# A nanobody interface with an actinomycete protein-tyrosine-phosphatase

The target is a protein-tyrosine-phosphatase from Actinomycetes: MIHVTFVCTGNICRSPMAERIFAEHVRREGLGDRVRVTSAGTHGYHVGDGADPRTDKVLEAAGYPTGHRAAQVGDDHLSADLVVPLDTGHDRILARLGVPAERRRLLRSFDPRADGDSVPDPYYGDVTDFELVRDQIEAAVPGLLDWVREN

The starting binder is a 124-residue nanobody (VHH): EVQLVESGGGLVRAGGSLRLSCAASLRSPDLYILDFGWFRQDPGKEREFVAAIDWEFGSTSYPDSVKGRFTISKDNARNAVYLQMNNLKPEDTAVYYCAVDIMDLARKTLKVYWGQGTQVTVSS

Computed backbone of the complex, before any changes:
């Protein structure tokens, strides 16, 4: 079973959205028995909390499931076949924790049309910032699916 | 490995001010502070985020409920954070907890440590 995990800061905004979106596309493609999708945060403040209400709102509006509970990065996530940081800050922390470069890929690197490396933190913005995050994650989904099919 | 010592709580009248302090003792040179902050909670209620400061870059964050009234600051030499709470309201009454996110480069782990809490009571 291939393990893909998404990492952001608190695991309430960006990485839960990525987990929910990608897990749903994995299911729609008939890959659910081959791919395990998780997410976690580099920081532990929100462990046990639900996702940000704005995360849930934009997921529901696009027909994706909700119900995420925040977790902090642990051994399970660090051992994943693919560790997907949402921004370059998350990537640097994962590198310091010993995740080799060949298992770390920025989320936006899976979108060939991306104009940057990072998904911006929407926390201090409004729902349109969360919609941008959703759109950027969705744009990366085809590349993520290609990766899991080839690995 | 990490010990947190909180102080500065107490009883104050509405409109008053308090300053909370929290110092982290790091027992190894391989321990690094990522983020340091404050949360609050009344019994039977959900924990509420109050303030945090990014240790490397010094950027601060606050929810709308305290923005403009509360200020977090740090002292790198002491591994300490302070919460200046101005224009206090009865709604600010809670147990306040400091919390620190630590990266342990020897063990390759991330862990959050919580203080024991200090009571803040705002009387009308």
């Amino acid at each position: 079973m291939i393990h893909v995990t998404f990492v952001c800061t608190g695991n309430i905004c960006r990485s839960p959205m990525a987990e929910r979106i990608f897990a749903e596309h994995v299911r729609r493609e008939g890959l659910g028995d081959r791919v395990r999708v998780t997410s976690a945060g580099t920081h532990g403040y929100h462990v046990g909390d639900g996702a940000d209400p704005r995360t849930d709102k934009v997921l529901e509006a696009a027909g994706y499931p909700t119900g995420h509970r925040a977790a902090q990065v642990g051994d399970d996530h660090l051992s994943a076949d693919l560790v997907v940081p949402l921004d370059t800050g998350h990537d640097r922390i994962l590198a310091r924790l010993g995740v080799p470069a060949e298992r770390r890929r920025l989320l936006r690197s899976f979108d060939p049309r991306a104009d940057g490396d990072s998904v911006p933190d929407p926390y201090y913005g409004d729902v349109t910032d969360f919609e941008l995050v959703r759109d950027q994650i969705e744009a990366a989904v085809p590349g993520l699916l290609d990766w899991v099919r080839e690995n | 490995e990490v010990q947190l010592v909180e102080s500065g709580g107490g009883l104050v009248r509405a409109g008053g001010s308090l300053r909370l302090s929290c110092a982290a003792s790091l027992r190894s040179p391989d321990l690094y502070i990522l983020d340091f902050g404050w949360f609050r909670q009344d019994p039977g209620k959900e924990r509420e985020f109050v303030a945090a400061i990014d240790w490397e870059f010094g950027s601060t964050s606050y929810p709308d409920s305290v923005k403009g009234r509360f200020t977090i600051s740090k002292d790198n030499a002491r591994n300490a954070v302070y919460l200046q709470m101005n224009n206090l309201k009865p709604e600010d009454t809670a147990v306040y907890y400091c919390a620190v996110d630590i990266m342990d480069l020897a063990r390759k782990t991330l862990k959050v440590y919580w203080g024991q809490g200090t009571q803040v009571t705002v009387s009308s």

The site comprises a target loop bearing T42, H43, G44 and Y45, loop residues Q72 and V73, a helical patch including I93, R96 and L97, and the tyrosine pair Y123 and Y124. Initially, the nanobody's CDR1 meets target H43 and Y45, CDR2 reaches target Y124, and CDR3 stretches from target Y45 to the helix. Numbering is sequential along each chain and follows no antibody scheme.

All structures and binding effects here are computed estimates, untested by experiment. Each variant is made from, and compared with, the best design so far, termed the incumbent. Mutations always refer to the binder.

## The H43–Y45 loop and the tyrosine pair

D101Q replaces a CDR3 aspartate that rests against target H43 and Y45 and hydrogen-bonds to Q72 and the G44 backbone. The mutation is predicted to stabilize the complex and is carried forward. Glutamine keeps these hydrogen bonds and the H43 contact but no longer packs against target Y45, which gains a hydrogen bond from binder D35. A longer, neutral amide may satisfy the same partners without the cost of burying a charge.

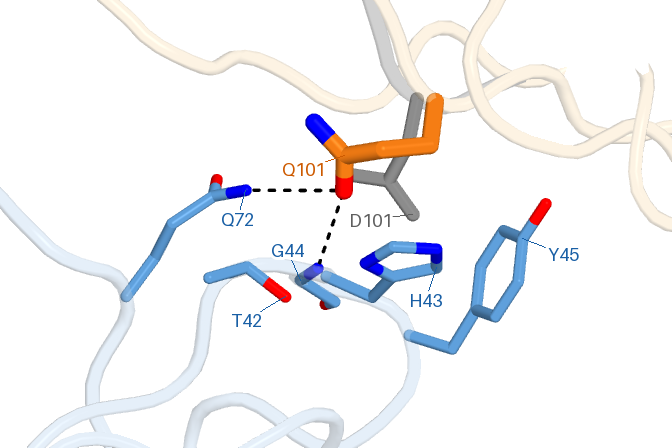
D101Q beside target T42, H43, G44, Y45 and Q72, with the old side chain gray, the new one orange and the target's residues blue. Dashes in these pictures mark polar contacts in a single prediction; the discussion ignores those that don't recur across predictions.

D35S/V112A alters a CDR1 aspartate, which contacts target H43 and hydrogen-bonds to Y45, and a CDR3 valine lying against target G44 and Y45. The computed outcome is a gain in binding, and both mutations are kept. Binder S35 trades packing for a hydrogen bond to target H43 while still bonding to Y45, and A112 preserves the valine's contacts. Binder F49 now meets target Y123 and Y124, and the binder's Q101 backbone bonds to target Y45. Smaller side chains may let the loop seat more closely, although neither mutation can be credited separately.

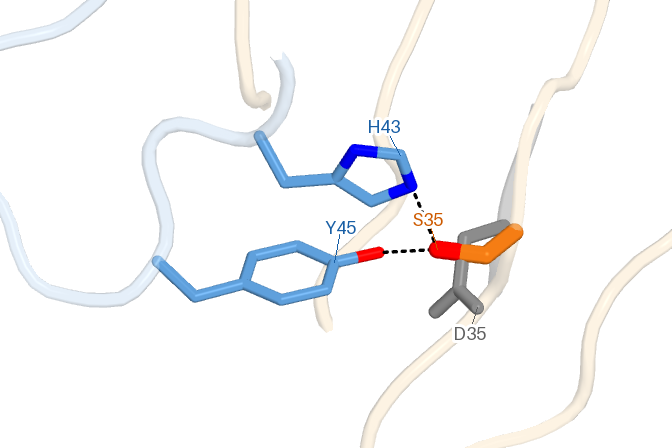
D35S with target H43 and Y45.

S61G removes a CDR2 side chain that, in the incumbent, leans on target Y124. With this change, the incumbent is expected to be outperformed as a binder, so the variant succeeds it. Glycine only grazes Y124, and no new contact explains the improvement.

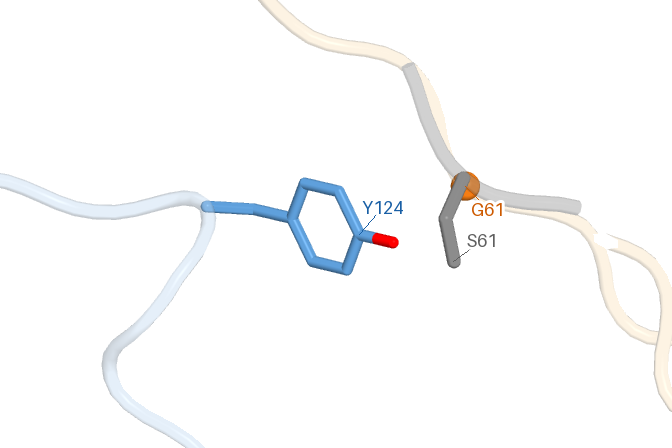
S61G next to target Y124.

## Around Q72

L110V shortens a CDR3 leucine nestled among target T42, Q72, V73 and L97. With valine installed, the nanobody is predicted to be an inferior binder, and leucine stays. Valine loses target T42 while retaining the other contacts, suggesting that leucine's reach is needed to span this surface.

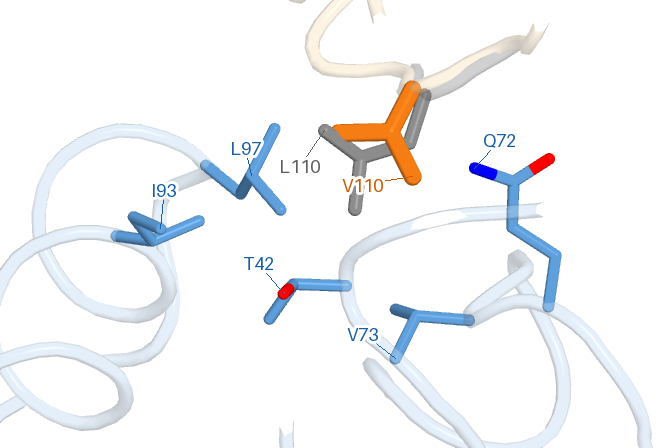
L110V among target T42, Q72, V73, I93 and L97.

Q101N shortens the glutamine that now lies against target H43 and Y45 and hydrogen-bonds to G44, Y45 and Q72. In the model this destabilizes the complex, so the incumbent stands. Asparagine still bonds to target G44 and Y45 but no longer to Q72. The backbones of binder F36 and G37 gain bonds to target Y45, while binder A112 loses contact with it. The shorter amide apparently cannot bridge the loop and Q72.

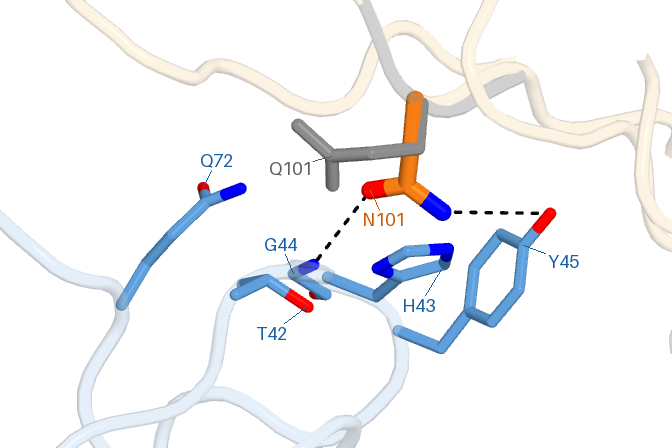
Q101N with target T42, H43, G44, Y45 and Q72.

## Between H43 and the helix

L34G/K111P changes a CDR1 leucine resting on target H43 and a CDR3 lysine that only brushes target Q72. The predicted outcome is a large loss of binding, and the pair is discarded. No reliable bound arrangement emerges, so new contacts cannot be assigned. Glycine removes hydrophobic bulk and proline restricts the backbone; either could be responsible.

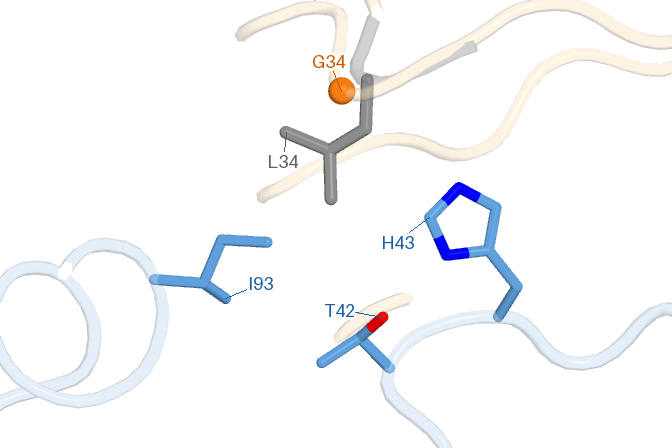
L34G near target T42, H43 and I93.

Q101N/L105I again shortens the glutamine linking the target loop to Q72, and also alters a CDR3 leucine lying against target R96. The incumbent is expected to remain the better binder and is retained. The bond to target Q72 disappears as before, with the same rearrangement around Y45, and isoleucine scarcely reaches R96. L105I does not rescue Q101N, which may alone account for the decline.

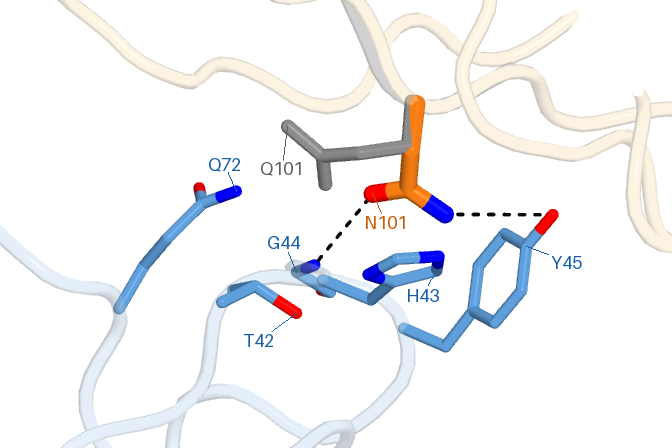
Q101N, from the Q101N/L105I variant, beside target H43, G44, Y45 and Q72.

Y32W/L34T replaces a CDR1 tyrosine in glancing contact with target R96 and the leucine on target H43. With both installed, the nanobody is predicted to be a far inferior binder, and neither is kept. Its placement on the target is uncertain. Tryptophan's bulk or threonine's short, branched shape might disturb CDR1, but their effects cannot be separated.

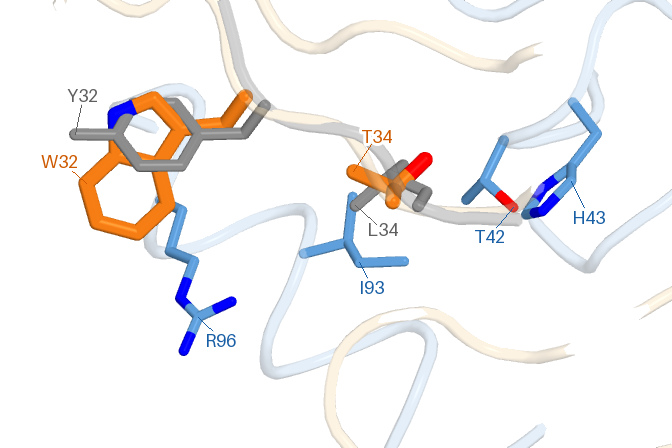
Y32W/L34T with target T42, H43, I93 and R96.

L34F exchanges only the leucine on target H43, introducing an aromatic ring. It is computed to destabilize the complex greatly and is set aside. The model offers no dependable binding geometry. Since phenylalanine is also hydrophobic, the position probably depends on size and shape as well as nonpolar character.

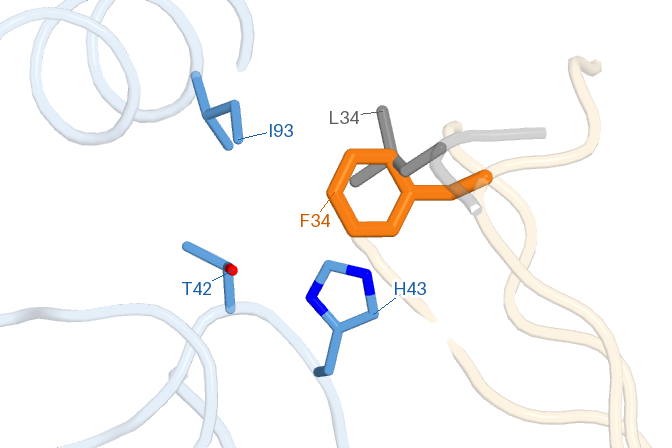
L34F near target T42, H43 and I93.

Y32R/S35V changes the tyrosine at the edge of target R96 and the serine hydrogen-bonded to target H43 and Y45. The modelled outcome is a large loss of binding, leaving the incumbent in place. Binder R32 brings a positive charge close to target R96. Valine keeps its backbone bond to target Y45 but substitutes packing for the hydroxyl's hydrogen bonds, and binder F49 loses target Y123. Both charge repulsion and lost polar contacts are plausible causes.

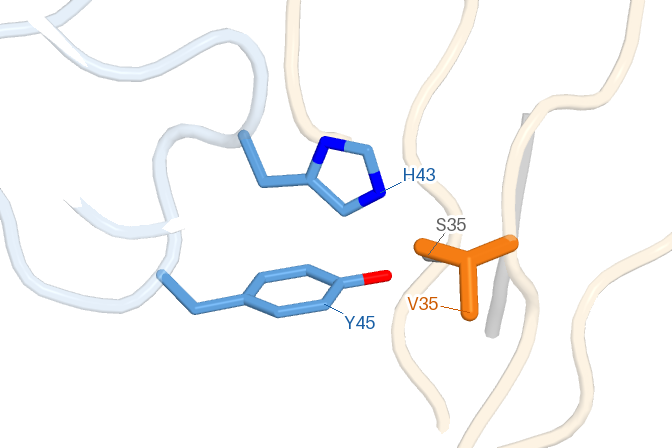
S35V with target H43 and Y45.

L110P puts proline in place of the leucine spanning target T42, Q72, V73 and L97. The incumbent is predicted to be by far the better binder and stays. The variant cannot be placed reliably on the target. Proline lacks leucine's reach and may also distort the CDR3 backbone.

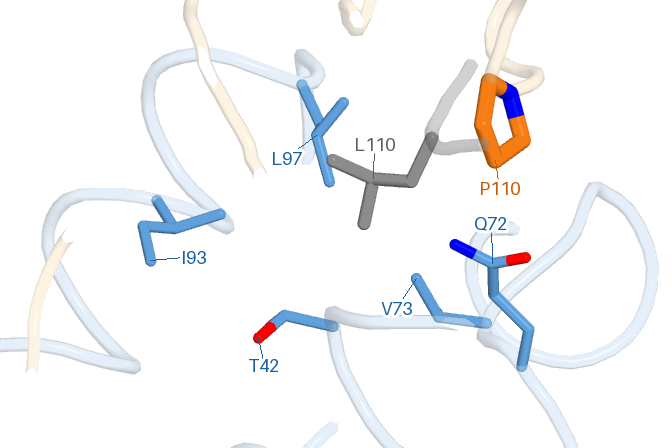
L110P among target T42, Q72, V73, I93 and L97.

L34K introduces a long, charged side chain where leucine meets target H43. With lysine installed, the nanobody is expected to be a much poorer binder, and the mutation is dropped. Its contacts are unresolved, but the ammonium group may be costly to shield from water in a space suited to leucine.

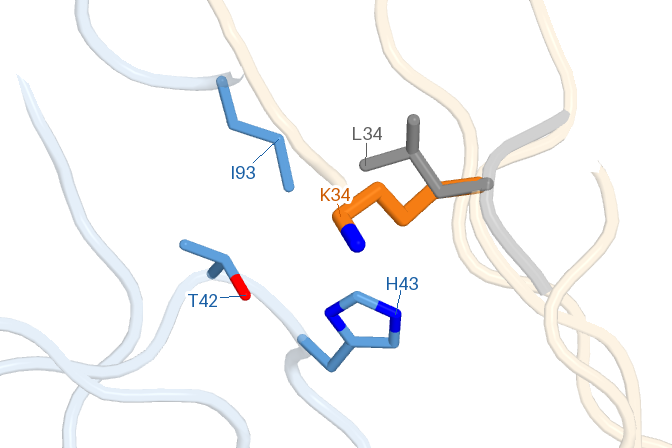
L34K laid onto the incumbent's pose, near target T42, H43 and I93.

L34S gives the same position against target H43 a small, polar side chain. It is predicted to destabilize the complex severely, so leucine is retained. Again, no trustworthy bound structure results. Together with phenylalanine and lysine, serine suggests a need for leucine's particular aliphatic shape, perhaps to support CDR1 as well as to contact the target.

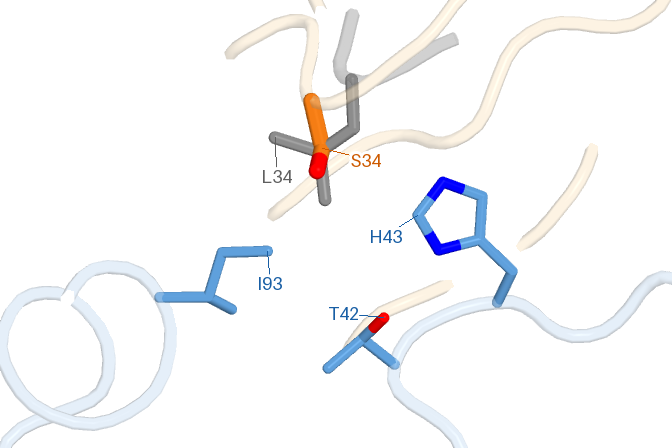
L34S near target T42, H43 and I93.

## The CDR3 face

V100I/L110E alters a valine that just skims target Y45 and the leucine contacting target T42, Q72, V73 and L97. The computed outcome is a large loss of binding, and neither mutation advances. The binding mode is undetermined. A carboxylate would probably sit poorly against target V73 and L97, although a contribution from V100I cannot be excluded.

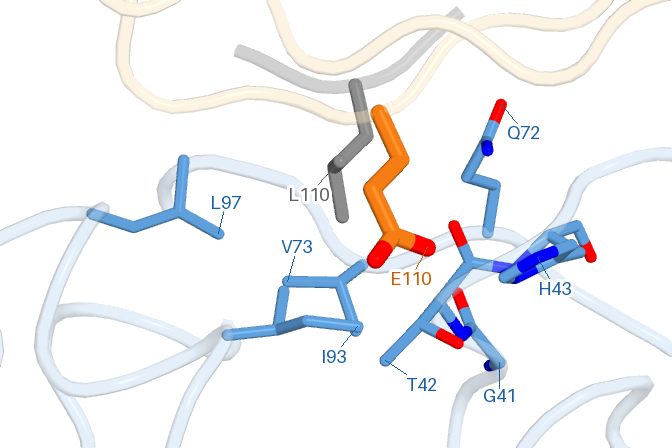
L110E laid onto the incumbent's pose, among target T42, Q72, V73, I93 and L97.

L105I/K111P changes the leucine against target R96 and the lysine at the fringe of target Q72. The incumbent is expected to remain much the better binder and is kept. Isoleucine makes only marginal contact with R96, and proline has no consistent target partner. Binder Y32 gains contact with target R96, and binder L34 and M103 with target I93. However, binder K108 loses its bond to the target R96 backbone, while binder F49 and A112 part from target Y124 and G44, respectively. This pattern suggests a shifted interface, possibly through proline's backbone constraint, but neither mutation is tested alone.

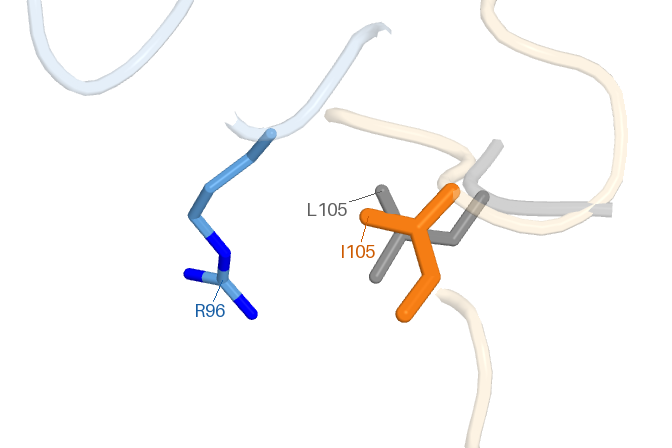
L105I beside target R96.

Q101A/M103Y replaces the glutamine engaging target H43, G44, Y45 and Q72 and a methionine lying across target R96 and L97. With both installed, the nanobody is predicted to be a greatly inferior binder, and the pair is rejected. No well-defined complex is obtained. Alanine cannot supply the amide's hydrogen bonds, and a rigid tyrosine may fit the helix less well than flexible methionine; either could contribute.

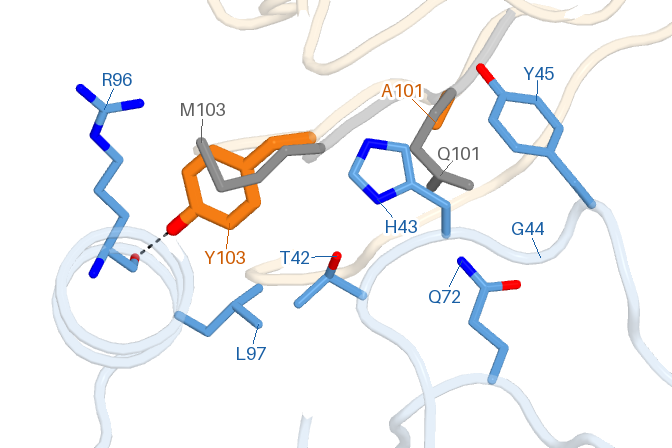
Q101A/M103Y with target H43, G44, Y45, Q72, R96 and L97.

K108L replaces a lysine that hydrogen-bonds to the target R96 backbone and touches L97. It leaves the predicted stability of the complex essentially unchanged, so the incumbent stands. Leucine keeps the L97 contact without the hydrogen bond, implying that the bond contributes little or that nonpolar packing compensates.

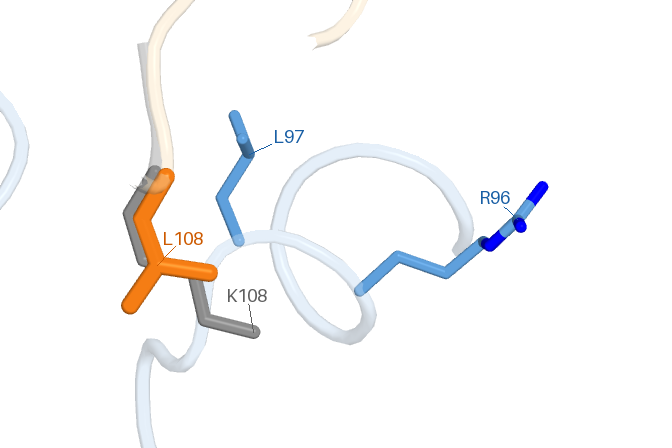
K108L beside target R96 and L97.

## The interface as a whole

The best design overall carries D35S/S61G/D101Q/V112A. Its interface is modelled with confidence, and it is predicted to bind far better than the starting nanobody.

Its sequence is: EVQLVESGGGLVRAGGSLRLSCAASLRSPDLYILSFGWFRQDPGKEREFVAAIDWEFGSTGYPDSVKGRFTISKDNARNAVYLQMNNLKPEDTAVYYCAVQIMDLARKTLKAYWGQGTQVTVSS

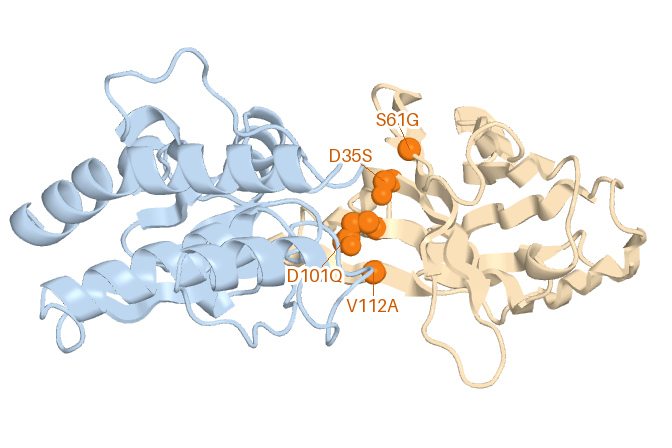
The final complex, with the target pale blue, the binder pale orange and the side chains that differ from the start as orange spheres.

The predictions favor a binder that encloses target Y45, here using framework F39, R47 and W114 alongside CDR3 A99 and A112, and that offers the target loop neutral hydrogen-bonding groups. At binder position 101, glutamine is preferred to charged aspartate or shorter asparagine, linking that loop to target Q72. The small binder residues S35 and A112 are favored as a pair. Near target Y123 and Y124, binder F49 supplies aromatic packing, and glycine is preferred to serine at 61.

The predictions also favor keeping leucine at binder positions 34, against target H43, and 110, reaching from target T42 to L97. Binder M103 and L105 provide nonpolar cover for the helix, while 108 accepts lysine or leucine. The changes to avoid are aromatic, charged or small polar replacements at 34, and valine or proline at 110. On the weaker evidence of paired mutations, the predictions also disfavor a positive charge at 32, loss of the hydroxyl at 35, a negative charge at 110 and proline at 111.